# Design review: a minibinder against a DUF6314 protein

The target was a DUF6314 domain-containing protein from Alphaproteobacteria, possibly a single domain of the full protein. Its site consisted of β-strands and neighboring loops, where hydrophobic side chains lay among charged and polar ones.

Target sequence: MRLAEFEGRWRIDREIDDHLTGQKGRFEGAALFAPVADGLLYSENGVLSLGGQEMRAERRYLWRESGQGAQLLFADGRPFHFVDLTIPQPEASHDCPPDWYEVAYDFTAWPNWHATWHVTGPRKDYTMVSAFSRAGPLPK

Starting 91-residue binder: GKIDLIVDMSKLSREQRKKVKNVIIETMVEYGLGPHFQDPGFKVRPLESSLTPTFKQSLPDNEPTKEFLEKLIKKLEKLEFADDIKIEIKQ

Here is the predicted structure of the unmutated complex.
Amino acid sequence: MRLAEFEGRWRIDREIDDHLTGQKGRFEGAALFAPVADGLLYSENGVLSLGGQEMRAERRYLWRESGQGAQLLFADGRPFHFVDLTIPQPEASHDCPPDWYEVAYDFTAWPNWHATWHVTGPRKDYTMVSAFSRAGPLPK
Amino acid sequence: GKIDLIVDMSKLSREQRKKVKNVIIETMVEYGLGPHFQDPGFKVRPLESSLTPTFKQSLPDNEPTKEFLEKLIKKLEKLEFADDIKIEIKQ
């Protein structure tokens, strides 16, 4: 994979399993990978449903071009994790005390892809699967 | 075990309920509760359709939850309409 192949609009369908409370959640929304000087700015926006509560949720990361893949950075520039785009199913982890983040990507069904997160900490224990599919072109 | 947080907002206007739900959600994010990352780019707000008169949330029965609840109660008590909010904590 090359980072440029991610550019554009995506539909997100995300399923959340919160192991601490037994609650299940869902996020439905859209993402955009927009070009910036050294990579793609990832932004997502959608509706998070959890425990009967619906919330608008937004998130942004920088996917910085870096050798064989992308270095993800948080919105404030702190490093997140590296994605090796030469591997069809790359894995990564991130230590953000008191929490620990593990992710597994799957690009084998491109352009459909997903990321599986497992996040653990004193106040967190959840699995989250984000499924991405291409959004249609904008109307002319 | 589990702790159930119940916030009764039946006496509040929709705008007041929105403010209460914002405080609850922001405090949950501050304390790392819920299915979201600790990152400065994550933003969440309640939808209008979810402004029901009662907020219910199950939480793990542990010390981080107790710290969260103490902080949340202090924040809600500072609201101008705090006398119209009823909070129940069930274990």

All structures and outcomes here were computed, and none was checked by experiment. In each trial, a script mutated the incumbent, the best design so far, and the mutations were carried forward only where stated. Target residues are marked as such, and all others belong to the binder.

## The loops flanking the binder's second strand

Trial 1 introduced I25->K + H36->M. I25, in the first helix, had packed against target M55, while the loop backbone at H36 had hydrogen-bonded to target K124 and Y126. The pair was computed to be unfavorable, and the variant could not be placed reliably. A charge beside methionine may have been costly, but neither mutation was tested alone.

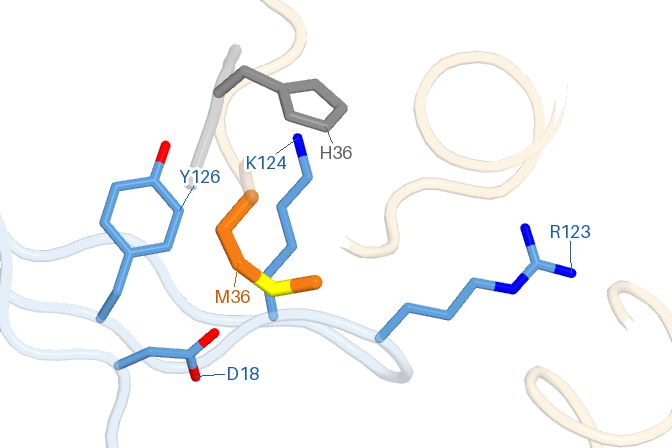
H36->M overlaid on the earlier pose near target D18, R123, K124 and Y126, with the old side chain gray, the new one orange and target residues blue. Only one of the repeated predictions is pictured each time, with dashes for its possible hydrogen bonds; some don't hold up in repeat predictions, and the text doesn't count them.

Trial 2 combined K2->Y + F37->E + S49->G. K2, in the first strand, had hydrogen-bonded to the backbone of target T21. In the loops, S49 had grazed target E54, and F37 had nestled among target R59, F80, Y101, W117, V119 and M128. The modelled interaction stayed about level. None of the new residues held a steady contact, but Q38 reached target R78 and C96, which perhaps helped offset the loss of the ring.

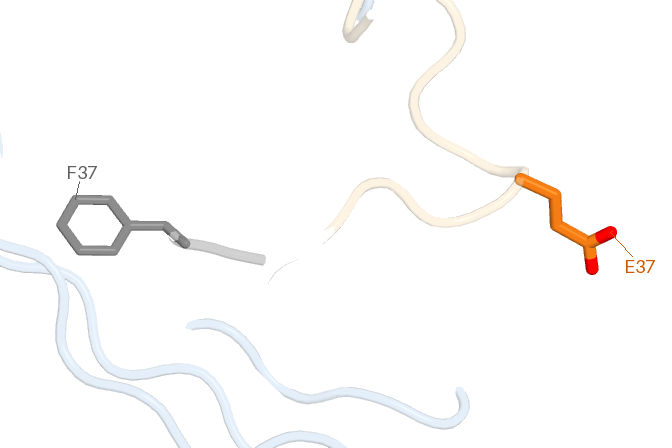
F37->E, with the old binder overlaid on the new pose and no target residue near enough to draw.

Trial 3 made L47->P in the loop after the second strand. Leucine had rested against target V47, E54 and M55 and shared a backbone hydrogen bond with target E54. The result was a predicted loss, with no dependable pose. Proline's short ring probably covered this patch poorly and constrained the loop.

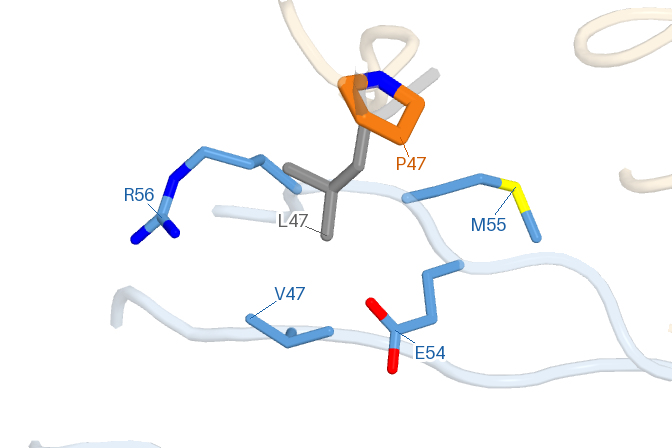
L47->P beside target V47, E54, M55 and R56.

Trial 4 tested F37->P, replacing the ring that lay among target Y101, W117 and their neighbors. By the score, the variant was on a par with the incumbent. Proline only brushed target Y101 and K124, again suggesting that the phenylalanine contributed less than its many contacts implied.

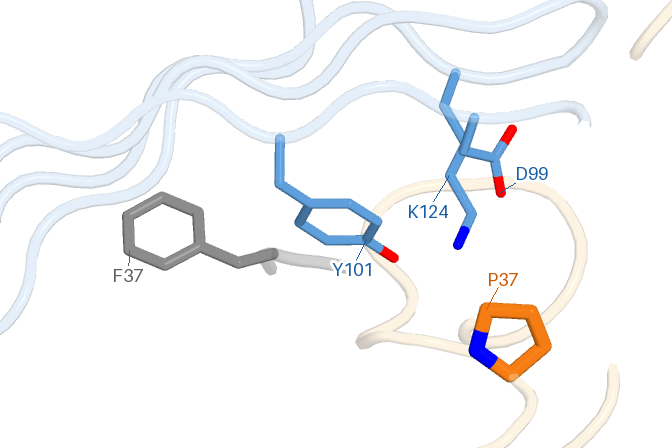
F37->P near target D99, Y101 and K124, with the old binder overlaid on the new pose.

Trial 5 applied L47->F to the leucine lying against target V47, E54 and M55. The modelled interaction got stronger, and this variant became the incumbent. Phenylalanine kept that packing and added target R56, though the backbone bond to target E54 disappeared. The binder shifted, pairing the backbone of G41 with that of target R60. A broader hydrophobic face plausibly suited the patch, although the shift may also have contributed.

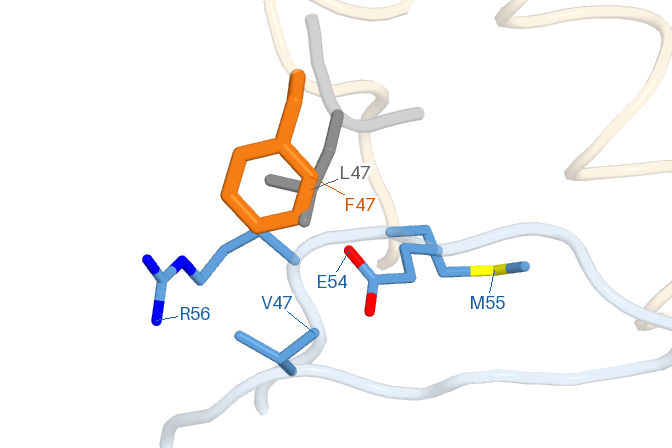
L47->F with target V47, E54, M55 and R56.

## The paired strands and their surroundings

Trial 6 brought together H36->I + R45->E + P64->T. H36 had grazed target Y101, and P64, in the second helix, had lacked a steady partner. R45, in the second strand, had paired its backbone with target R56 and packed against it despite their like charges. The variant was inferior by the score. In a shifted pose, I36 met target L50 and K124, T64 met target R123, and E45 kept only the backbone bond. Any relief of repulsion may have been outweighed by other changes, including loss of the bond from G41 to target R60.

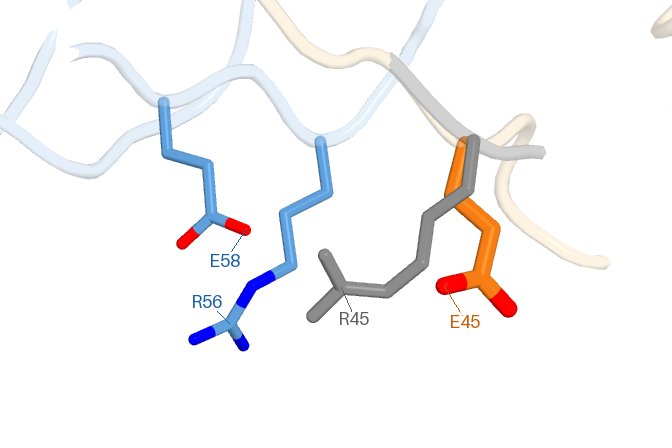
R45->E beside target R56 and E58.

Trial 7 made K43->M in the second strand, where the lysine's backbone had paired with target E58. A large predicted loss followed, and no reliable pose emerged. The backbone contact did not explain this, since methionine can form the same bond. Attraction between lysine and the glutamate was one possible factor.

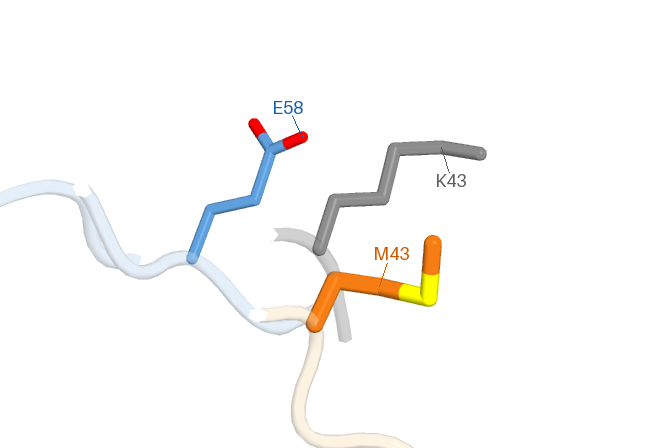
K43->M opposite target E58.

Trial 8 changed the next strand residue, V44->D. Valine had packed against target M55 and A57. The mutation was computed to be strongly unfavorable, leaving the binder's placement uncertain. Aspartate likely put a charge on a nonpolar surface, and it is also a poorer strand former than valine.

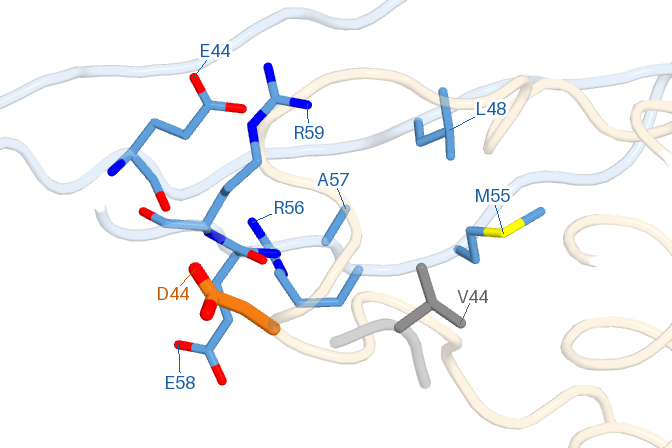
V44->D overlaid on the earlier pose, near target L48, M55, A57 and R59.

Trial 9 paired P35->F + F47->W. Loop residue P35 had touched target Y101, while F47 had covered target V47, E54, M55 and R56. The modelled interaction got much weaker, with no trustworthy pose. Either larger ring might have crowded the interface, so tryptophan alone could not be blamed.

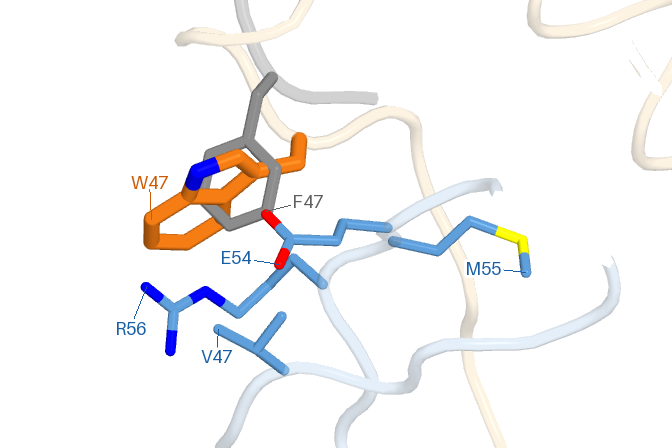
F47->W beside target V47, E54, M55 and R56.

## The helices and the long loop

Trial 10 made L33->G in the long loop after the first helix, where leucine had leaned on target I16 and Y126. This brought a predicted gain and was carried forward. Glycine only skimmed target Y126, while Q57 gained packing against target Q53 and P64 against target T21. Less bulk or a freer backbone may have let the binder settle elsewhere.

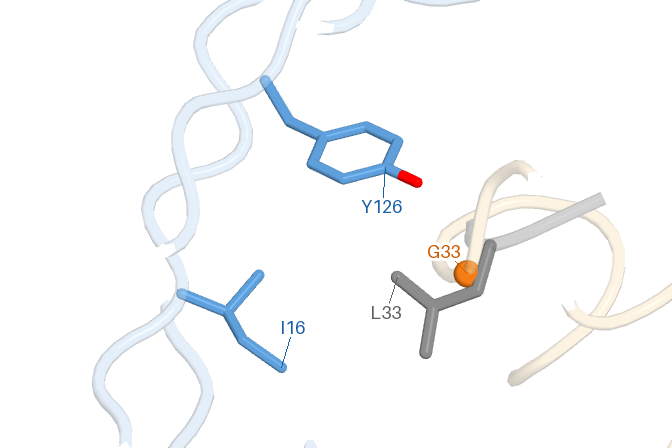
L33->G near target I16 and Y126.

Trial 11 combined V29->M + G33->M + V44->Y. V29, in the first helix, had lightly touched target L48, L50 and M55. G33 had skimmed target Y126, and V44 had rested on target M55 and A57. The variant was far inferior by the score. All the new side chains found packing: M29 on target L50 and M55, M33 on a patch including target I16 and D18, and Y44 on valine's former partners. However, M28 and Q57 lost hold of target Q53, suggesting that the added bulk displaced useful contacts.

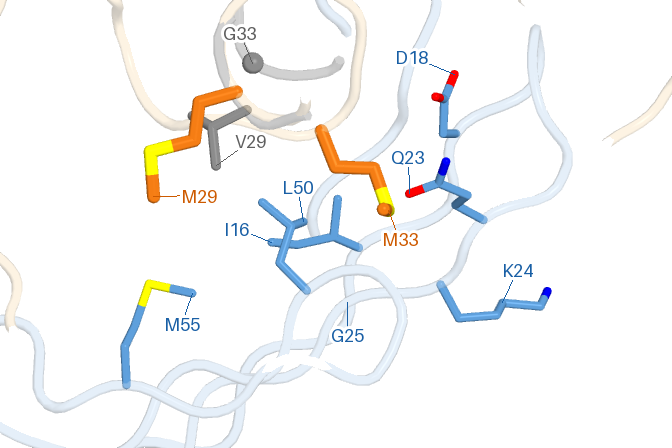
G33->M + V29->M near target I16, D18, L50 and M55, with the old binder overlaid on the new pose.

Trial 12 tested P64->R, where proline had packed against target T21. There was no clear predicted gain or loss. Arginine touched the same threonine and apparently found no partner for its charge. Elsewhere, D39 formed a salt bridge with target R59, and Q57 lost its packing on target Q53.

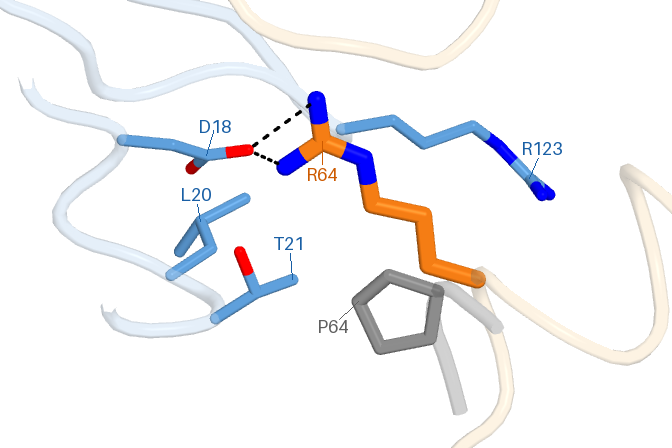
P64->R near target D18, L20, T21 and R123.

Trial 13 introduced Y31->E + F42->D. Loop residue Y31 had grazed target D18, and F42, in the second strand, had lain against target R59. The pair was computed to be highly unfavorable and gave no reliable pose. Losing aromatic packing against arginine was a plausible cause, though the two mutations were not separated.

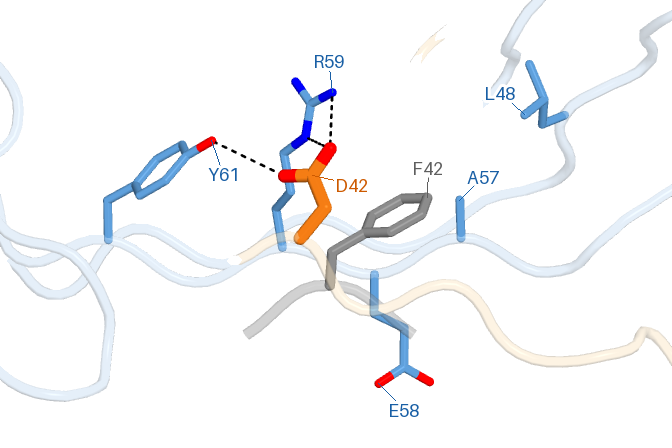
F42->D among target L48, A57, E58, R59 and Y61.

Trial 14 made I25->F + E48->P + K71->E. I25 had packed against target M55, whereas loop residue E48 and second-helix residue K71 had held no steady contact. The variant was superior by the score and became the incumbent. F25 spanned target Q53 and M55, P48 brushed target R56, and E71 remained unengaged. M28 also reached target L50, and R45 formed a salt bridge with target E58. Wider coverage by F25 or a stiffer loop at P48 could have helped, but the credit belonged to the set.

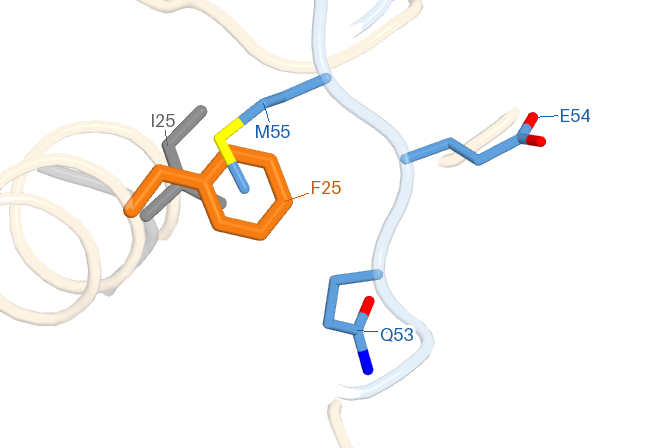
I25->F beside target Q53, E54 and M55.

Trial 15 tested G33->K, where glycine had made only glancing contact with target I16, D18, L50 and Y126. The predicted loss was large. Lysine likewise made only light contacts, P35 gained target M128, and Y31 lost target R123. These small changes hardly explained the result, but the loop may have needed glycine's size or flexibility.

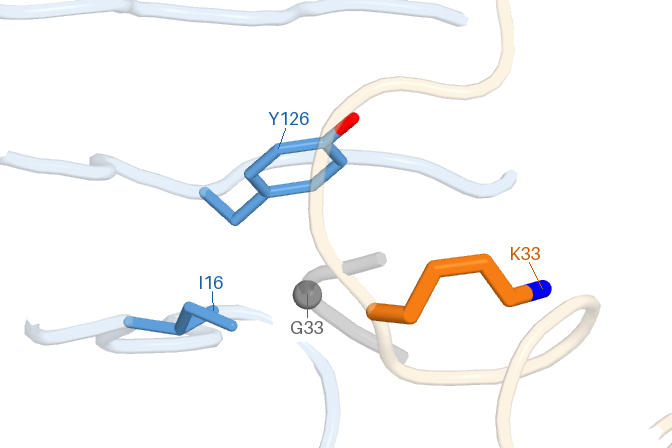
G33->K near target I16 and Y126.

## The third strand and the surrounding contacts

Trial 16 combined F25->Y + F37->G + L59->R. F25 had covered target Q53 and M55. F37 by then had only grazed target D99, Y101 and K124, and third-strand L59 had brushed target Q23. The set was computed to be roughly neutral. Y25 kept the same packing, binder G37 and R59 stayed marginal, and Q57 lost its contacts with target Q53. Either aromatic ring seemed acceptable at position 25.

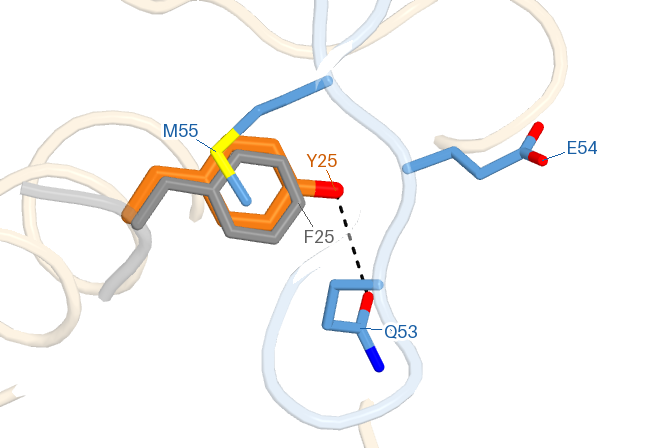
F25->Y with target Q53, E54 and M55.

Trial 17 introduced G33->I + G41->Q + F55->H. G33 had skimmed the patch around target I16, G41 had paired with the backbone of target R60, and third-strand F55 had packed against target Q53. The modelled interaction got far weaker. In a shifted pose, I33 had no steady partner, Q41 traded the backbone bond for packing on target A75, and H55 hydrogen-bonded to target Q53. M28 lost target L50 and Q53. Replacing both glycines may have distorted the loop, though no mutation was isolated.

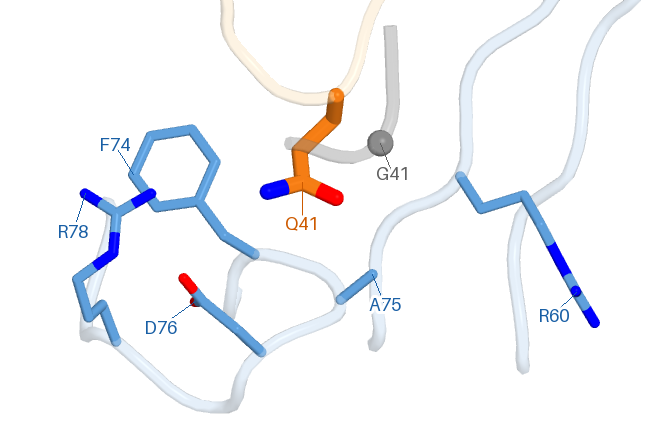
G41->Q near target R60, F74, A75, D76 and R78.

Trial 18 made Q57->L in the third strand. Glutamine had hydrogen-bonded to target Q53 and to the backbone of target G51. By the score, little changed. Leucine packed against both residues, so close contact apparently substituted for the hydrogen bonds.

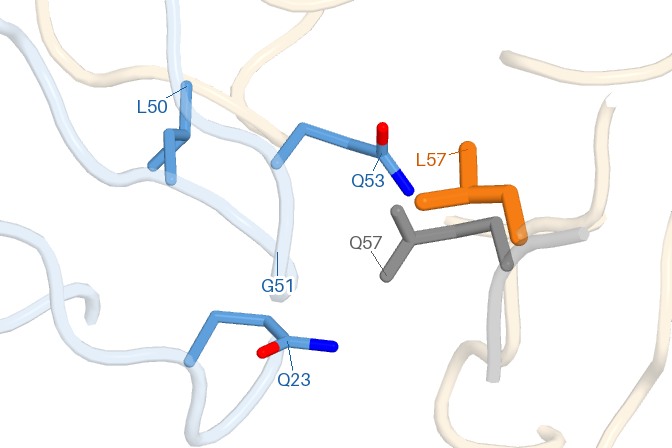
Q57->L beside target Q23, L50, G51 and Q53.

Trial 19 paired P35->G + P64->R. P35 had rested on target R59, and P64 on target L20. The pair was computed to be favorable and was kept. G35 made a backbone hydrogen bond to target K124, and G34 made one to target R59. R64 formed a salt bridge with target D18, packed against target L20 and R123, and hydrogen-bonded to the latter's backbone. Because P64->R had been neutral in trial 12, its new contacts may have depended on the freer loop or on the mutations from trial 14.

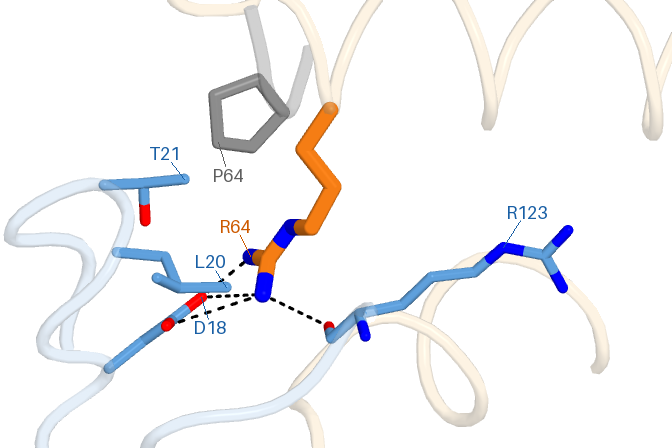
P64->R with target D18, L20, T21 and R123.

## The whole interface

The best design came from trial 19 and carried I25->F + L33->G + P35->G + L47->F + E48->P + P64->R + K71->E. It was far superior to the start by the score, and its interface was predicted with confidence.

Final sequence: GKIDLIVDMSKLSREQRKKVKNVIFETMVEYGGGGHFQDPGFKVRPFPSSLTPTFKQSLPDNERTKEFLEELIKKLEKLEFADDIKIEIKQ

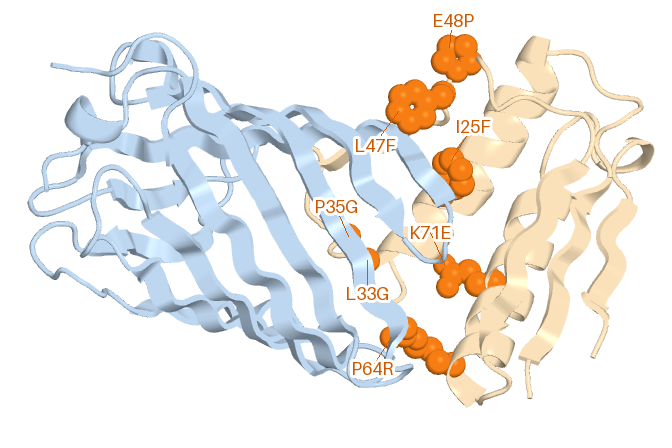
The final complex, with the target pale blue, the binder pale orange and side chains that differ from the start shown as orange spheres.

The predictions favored a binder that paired its backbone at G41, K43 and R45 with target R60, E58 and R56. Along that stretch, they preferred lysine to methionine at 43, a compact hydrophobic valine to aspartate at 44, and phenylalanine to leucine or proline at 47. They also favored glycine at 33. Support for aromatic rings at 25 and 42, glycine at 35 and 41, and arginine at 64 beside target D18 came only from combined mutations. Positions 37 and 57 tolerated the substitutions tried.

The computed results argued against acidic residues in the paired strand, charges facing target M55, and bulky replacements for the loop glycines. Overall, they favored intact strand pairing, hydrophobic cover around target V47, L50 and M55, and small, flexible residues in the long loop.